The target is a phospholipase domain-containing protein from Streptomyces.

Target sequence: GKLTLTFASGAHAGAAFLVTSGNRTDGPWTYTTGAGKTLSDTWNSFWSGGTHDLAVHGPNGFLRVFKGRGKVAGPEVTARPAGDHLELAFTNKGSGAVQLKVVNGYGGHPATVTVRPGATVQHTVDLTASKRWYDVTVTCDADPAFLRGFAGHVENGRPGVSDPAIVTQ

Starting minibinder: MYTFEEVLDFIESVPEEDIKYKEIVKNKKGNIVLIEGLARKDGELYYVNYWKPSPERIEADIFYVPEEPKNIYELFLGLNVELKIE

A model of the two together, with the target as the first chain:
């Protein structure tokens, strides 16, 4: 199967992304996207035995992790950071219902979400206790190789998230 | 086209009062592998980026920022990566 990643930067400035792989030897790959723009690239899972294991690093602690099988129709997870929440959407292109386990690395009880074939299910992760830092992992009962990871920080313009003295090295 | 020295010199040449954000990251060997900054120089606002994930890969950029955000994190509003499998 083919995996396409789409990199999006914010409206105010471009961003640099680094893609690494846990199961390929021909990386890493780097990308720079312009302000308000997107860029895409494609990986073929044939060269990694039909599986994928990609990590994407960006600015300000941004991390995405994609592990699984590229040839098997199944669940997918997208994430949209928004205010005090990480909004997740689950889809399932497989033929059977799956249970997705959502683990918040900053605490709280794991959630389990059932997604029927063809369904879209929304799930919101509250980030107020972690001061809008997030580290969320989604796994699938039907596929031990499946993992989607989402880490970073959600901006809201409030004081305390813009203190440059804390990050000066 | 920018070099490591140009990015470092840019961010180091800006007085502290004109730096909105600055981060410099070193690897375990002590080599700088990331410079990130938002700074005002000569009345204009710039985002600077240096990223060296390996010896063969160097990205060095200085971007003009036409509208000042409330903070560095606003630059990343809309920042995302999405996967599509075919």

All structures and effects described here come from calculations on the interface, not from experiments.

## Step 1: Lys22

What does p.Lys22Ala do in the binder's first strand?

Prediction: Binding is essentially unchanged. With or without the long, positive side chain, the binder has no reliable placement on the target, so there are no contacts to compare. The starting design remains the current lead.

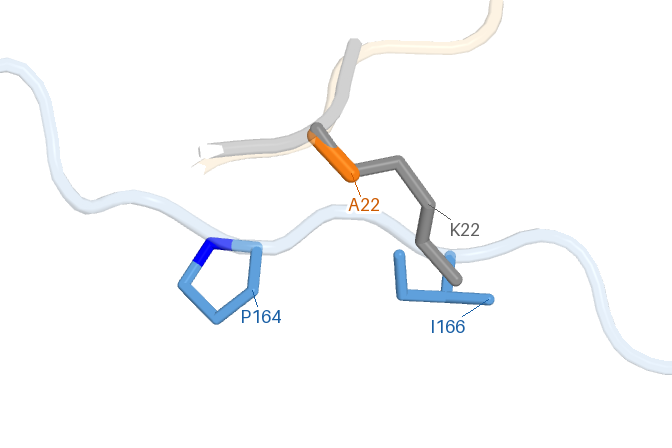
p.Lys22Ala near target Pro164 and Ile166, with the old binder overlaid on the new pose (old side chain gray, new orange, target residues blue). Throughout, dashed lines are the polar contacts of just the one model drawn; the text follows the consensus of the predictions, so the two can differ.

## Step 2: Leu75

Does p.Leu75Gln in the second helix make a difference?

Prediction: The calculation is indifferent. Trading a hydrophobic side chain for a polar amide leaves the binding mode unresolved, and the replacement is dropped.

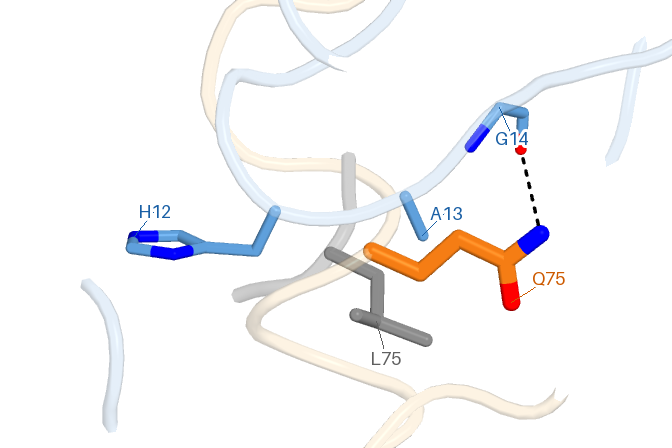
p.Leu75Gln with target His12, Ala13 and Gly14.

## Step 3: Asn49 and Trp51

How does p.Asn49Glu + p.Trp51Arg fare in the third strand?

Prediction: The pair is expected to stabilize the complex. A defined pose emerges, with binder Glu49 hydrogen-bonding to the backbone of target Asn60 and binder Arg51 resting against target Trp133. Carboxylates are good hydrogen-bond acceptors and arginine often suits aromatic rings, but neither replacement can be credited alone. Both enter the current lead.

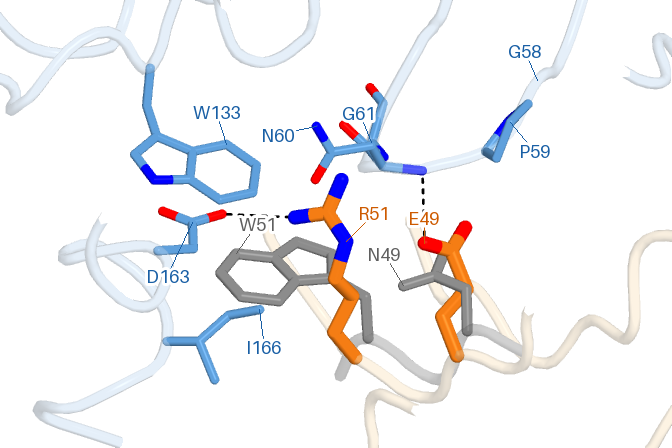
p.Asn49Glu + p.Trp51Arg with target Asn60, Trp133, Asp163 and neighbors, the old binder overlaid on the new pose.

## Step 4: Pro66

What follows from p.Pro66Ser in a binder loop?

Prediction: Binding stays about level. Proline lies against target Gly14, whereas serine only grazes target Ala35. Binder residues 75 to 77 lose backbone hydrogen bonds to target Glu155, while binder Leu77 gains contact with target Asn156. Proline stays.

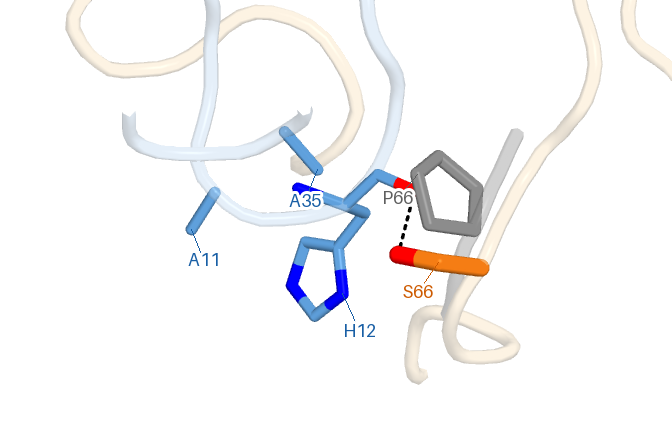
p.Pro66Ser with target Ala11, His12 and Ala35, the old binder overlaid on the new pose.

## Step 5: Phe76

How is p.Phe76Leu received in the second helix?

Prediction: It is neither favored nor disfavored. Leucine covers target Pro59, Asn60 and Glu155 as phenylalanine does, suggesting that an aromatic ring is optional here. Backbone hydrogen bonds to target Glu155 disappear, while one to target Gln169 appears. The current lead keeps Phe76.

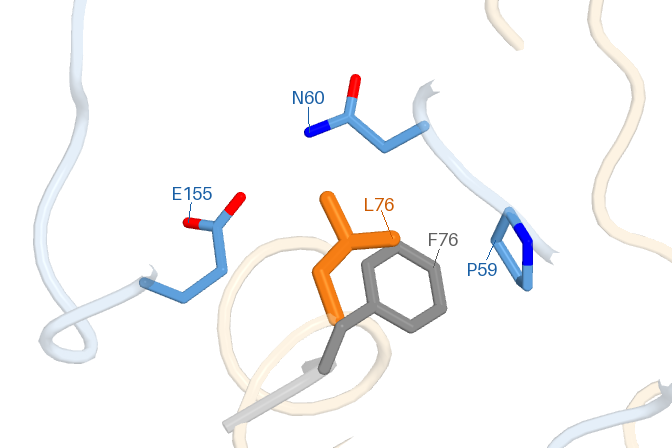
p.Phe76Leu with target Pro59, Asn60 and Glu155.

## Step 6: Glu36

What happens when p.Glu36Gln removes a charge from the second strand?

Prediction: The calculation strongly favors it. Glutamate hardly meets target Asn60, but glutamine hydrogen-bonds to it. Binder Tyr47 also gains a hydrogen bond to that residue's backbone, and binder Arg51 reaches target Gly61. An amide can donate as well as accept hydrogen bonds, which may suit this target loop better. Gln36 is carried forward.

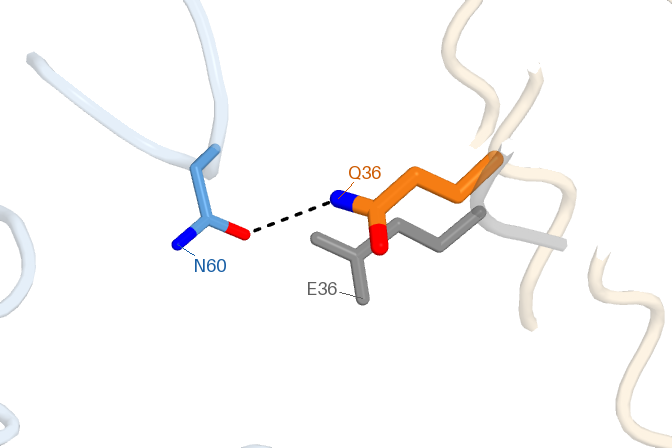
p.Glu36Gln with target Asn60.

## Step 7: Tyr73 and Glu82

What comes of p.Tyr73Phe + p.Glu82Trp, in the second helix and fifth strand?

Prediction: Together they are expected to impair binding. Binder Phe73 still meets target Pro159. Binder Trp82 keeps the backbone pairing with target Thr6 and adds packing against target Thr6 and Ala8. These contacts do not explain the setback, and neither replacement is kept.

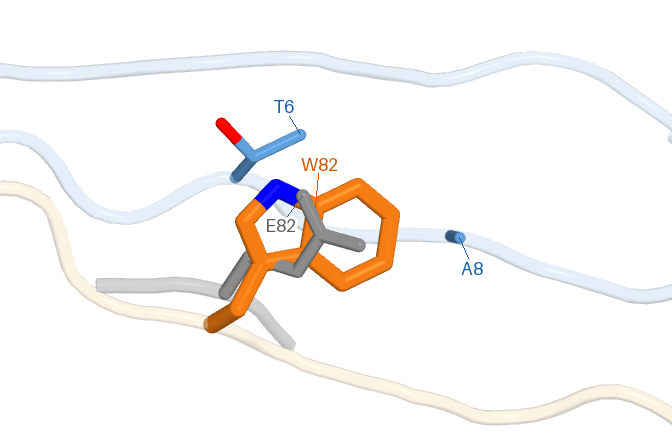
p.Glu82Trp with target Thr6 and Ala8.

## Step 8: Asn80

Does p.Asn80Leu in the fifth strand alter the complex?

Prediction: Stability is much the same. Either residue pairs with target Ala8 through its backbone, which may be why the side chain matters little. Binder Val81 loses contact with target Leu5, and the current lead retains Asn80.

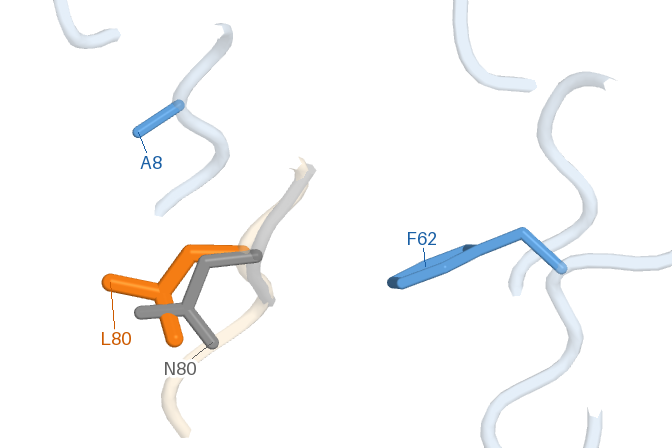
p.Asn80Leu with target Ala8 and Phe62.

## Step 9: Glu59

What is the effect of p.Glu59Gln in the fourth strand?

Prediction: Binding holds steady. Glutamate brushes target Gly61, and glutamine extends that faint contact to target His57 and Phe62. Unlike Gln36 in the binder, this amide finds no hydrogen-bond partner on the target. Glu59 stays.

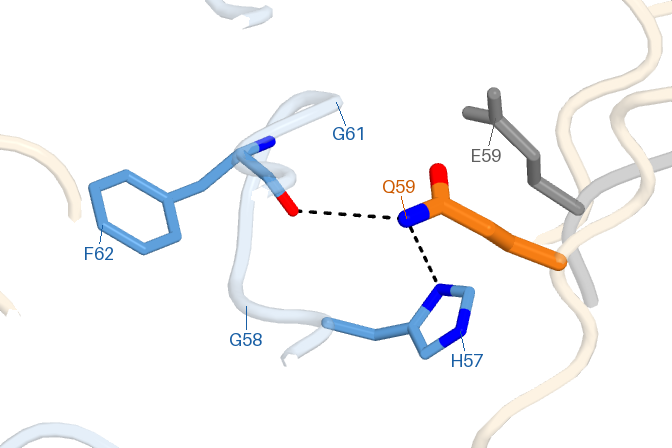
p.Glu59Gln with target His57, Gly58, Gly61 and Phe62.

## Step 10: Tyr47 and Leu77

How does the complex respond to p.Tyr47Val + p.Leu77Asn, in the third strand and a loop?

Prediction: It is severely destabilized in the calculation. Binder Tyr47 lies against target Pro59 and hydrogen-bonds to the target's Asn60 backbone, while the shorter valine makes no lasting contact. Binder Asn77 bonds to the backbone of target Glu155 but loses leucine's backbone pairing with target Gly10.

The pose shifts, and binder Val33 and Leu34 leave target Ile166. Either replacement could be responsible, and both are discarded.

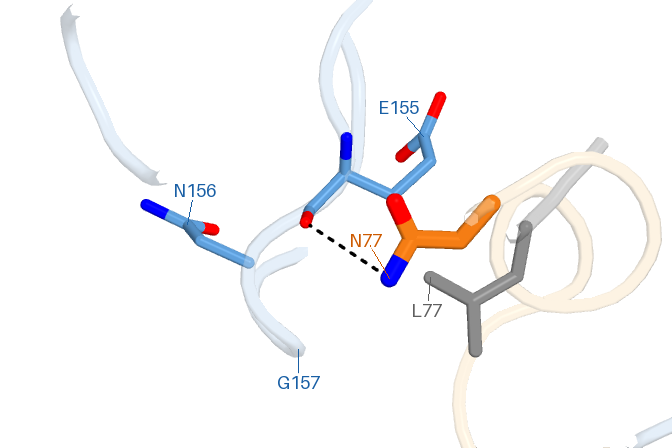
p.Leu77Asn with target Glu155, Asn156 and Gly157.

## Step 11: Asp61

What if p.Asp61Glu lengthens an acidic side chain in the fourth strand?

Prediction: The calculation shows no clear preference. Both acids skim target Leu18, and glutamate also just reaches target His57. Extra length alone seems to offer little, so aspartate remains.

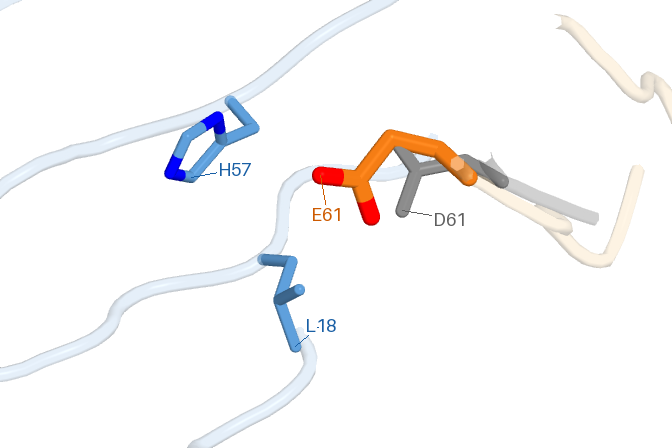
p.Asp61Glu with target Leu18 and His57.

## Step 12: Val81

How does p.Val81His fare in the fifth strand?

Prediction: Binding is expected to be greatly impaired. Valine nestles among target Leu5, Phe7, Phe17, Val56, Phe62 and Phe66, whereas histidine merely grazes Phe62. The larger, polar ring probably cannot fit this hydrophobic pocket. The binder shifts, and its Leu77 loses the backbone pairing with target Gly10. Valine is retained.

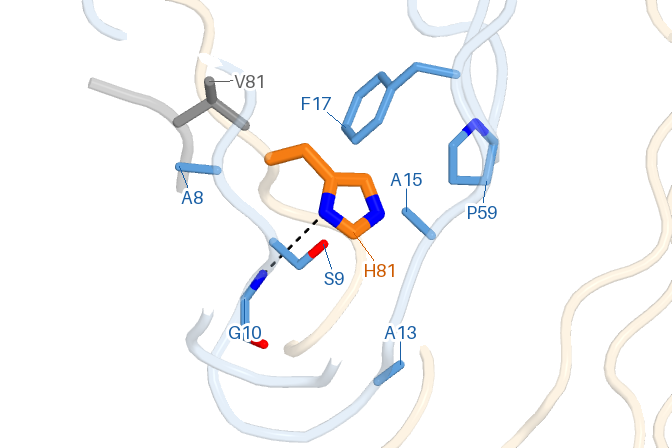
p.Val81His with target Ala8, Gly10, Phe17, Pro59 and neighbors, the old binder overlaid on the new pose.

## Step 13: Asp61 again

What does p.Asp61His bring to the fourth strand?

Prediction: It markedly stabilizes the modelled complex. Where aspartate only skims target Leu18, histidine settles against target His57, which also gains a hydrogen bond from binder Glu59. Binder Arg57 gives up a salt bridge with target Asp135 to bond with the backbone of target Gly61 and lean on target Leu63.

Since glutamate makes little difference here, the ring, the loss of negative charge or both may account for the gain. His61 joins the current lead.

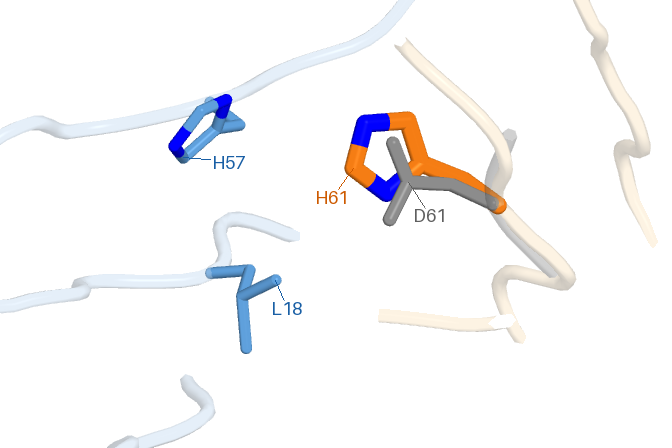
p.Asp61His with target Leu18 and His57.

## Step 14: Arg51

Does p.Arg51Tyr in the third strand change matters?

Prediction: Binding is comparable. Tyrosine preserves arginine's contacts with target Gly61, Trp133 and Ile166, and a hydrogen bond replaces the salt bridge to target Asp163. A positive charge therefore appears dispensable, though the current lead keeps Arg51.

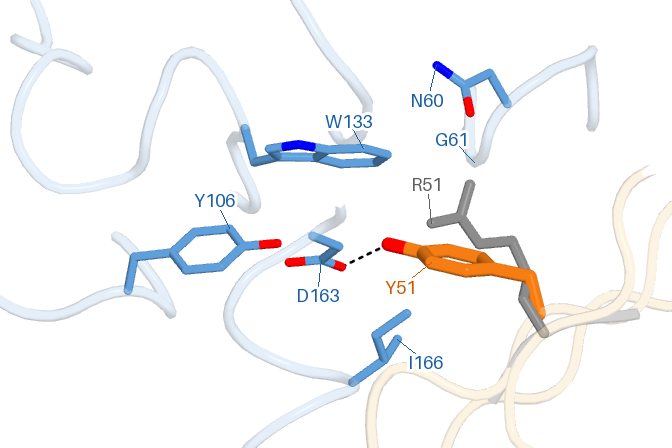
p.Arg51Tyr with target Asn60, Gly61, Tyr106, Trp133, Asp163 and Ile166.

## Step 15: Arg57 and Phe63

What results from p.Arg57Leu + p.Phe63Leu, in a loop and the fourth strand?

Prediction: The pair is heavily disfavored by the calculation. Binder Leu57 touches target His57 but cannot supply arginine's hydrogen bond to target Gly61. Binder Leu63 still meets target Pro59, yet exchanges phenylalanine's contacts with target Ala16, Leu18 and Gly58 for Gly14 and Ala15. Binder Tyr47 also loses its hold on target Pro59 and Asn60. The two replacements' effects cannot be separated, and neither is adopted.

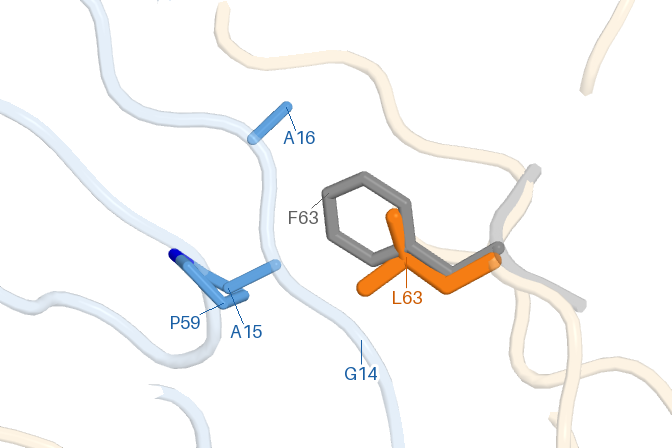
p.Phe63Leu with target Gly14, Ala15, Ala16 and Pro59, the old binder overlaid on the new pose.

## Step 16: Lys84

What does p.Lys84Leu do in the fifth strand?

Prediction: Stability hardly moves. Backbone pairing with target Thr4 survives, probably because it needs no particular side chain, and binder Asn27 regains contact with target Gln169. Lysine stays.

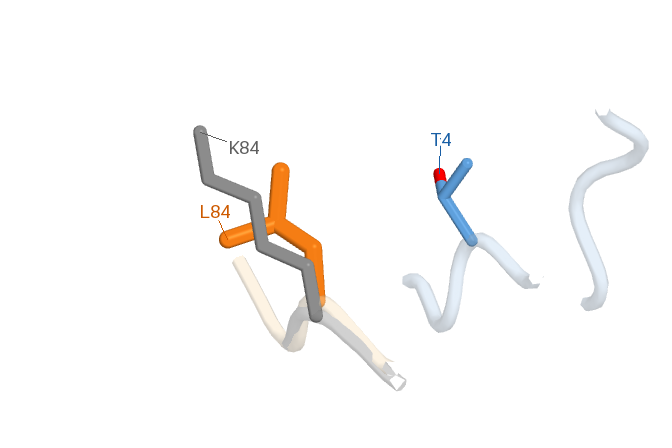
p.Lys84Leu with target Thr4.

## What this target wants

The best design comes from step 13 and carries p.Glu36Gln + p.Asn49Glu + p.Trp51Arg + p.Asp61His. It has a confidently modelled interface and is predicted to bind far better than the start.

Final sequence: MYTFEEVLDFIESVPEEDIKYKEIVKNKKGNIVLIQGLARKDGELYYVEYRKPSPERIEAHIFYVPEEPKNIYELFLGLNVELKIE

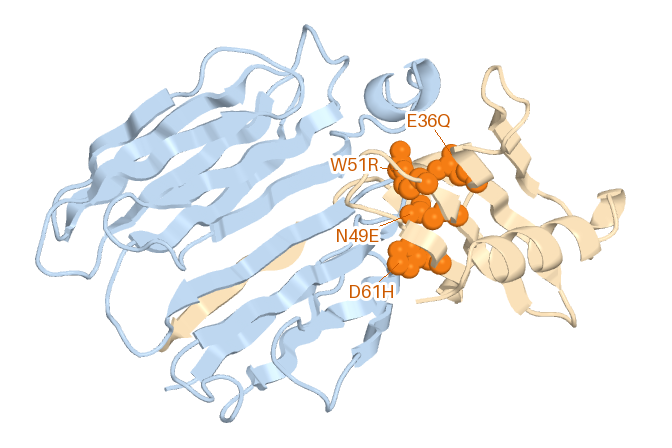
The final complex, with the target pale blue, the binder pale orange and side chains that differ from the start as orange spheres.

The predictions favor a binder strand that pairs with the target's N-terminal strand through the backbones of binder positions 80, 82, 84 and 86. Between them, hydrophobic Val81, Leu83 and Ile85 face the target, with a compact nonpolar side chain preferred at 81. Leucine at 80 or 84 brings no computed benefit.

Around target His57 to Gly61, the favored binder offers a neutral amide at 36 and histidine rather than an acid at 61, the clearest individual gains. Binder Glu49 bonds to the same stretch, while position 51 accepts arginine or tyrosine, each combining packing against target Trp133 with a polar link to target Asp163.

The calculations argue against histidine at binder position 81. They also favor keeping binder Tyr47 with Leu77, Arg57 with Phe63, and Tyr73 with Glu82, although that evidence comes only from paired replacements.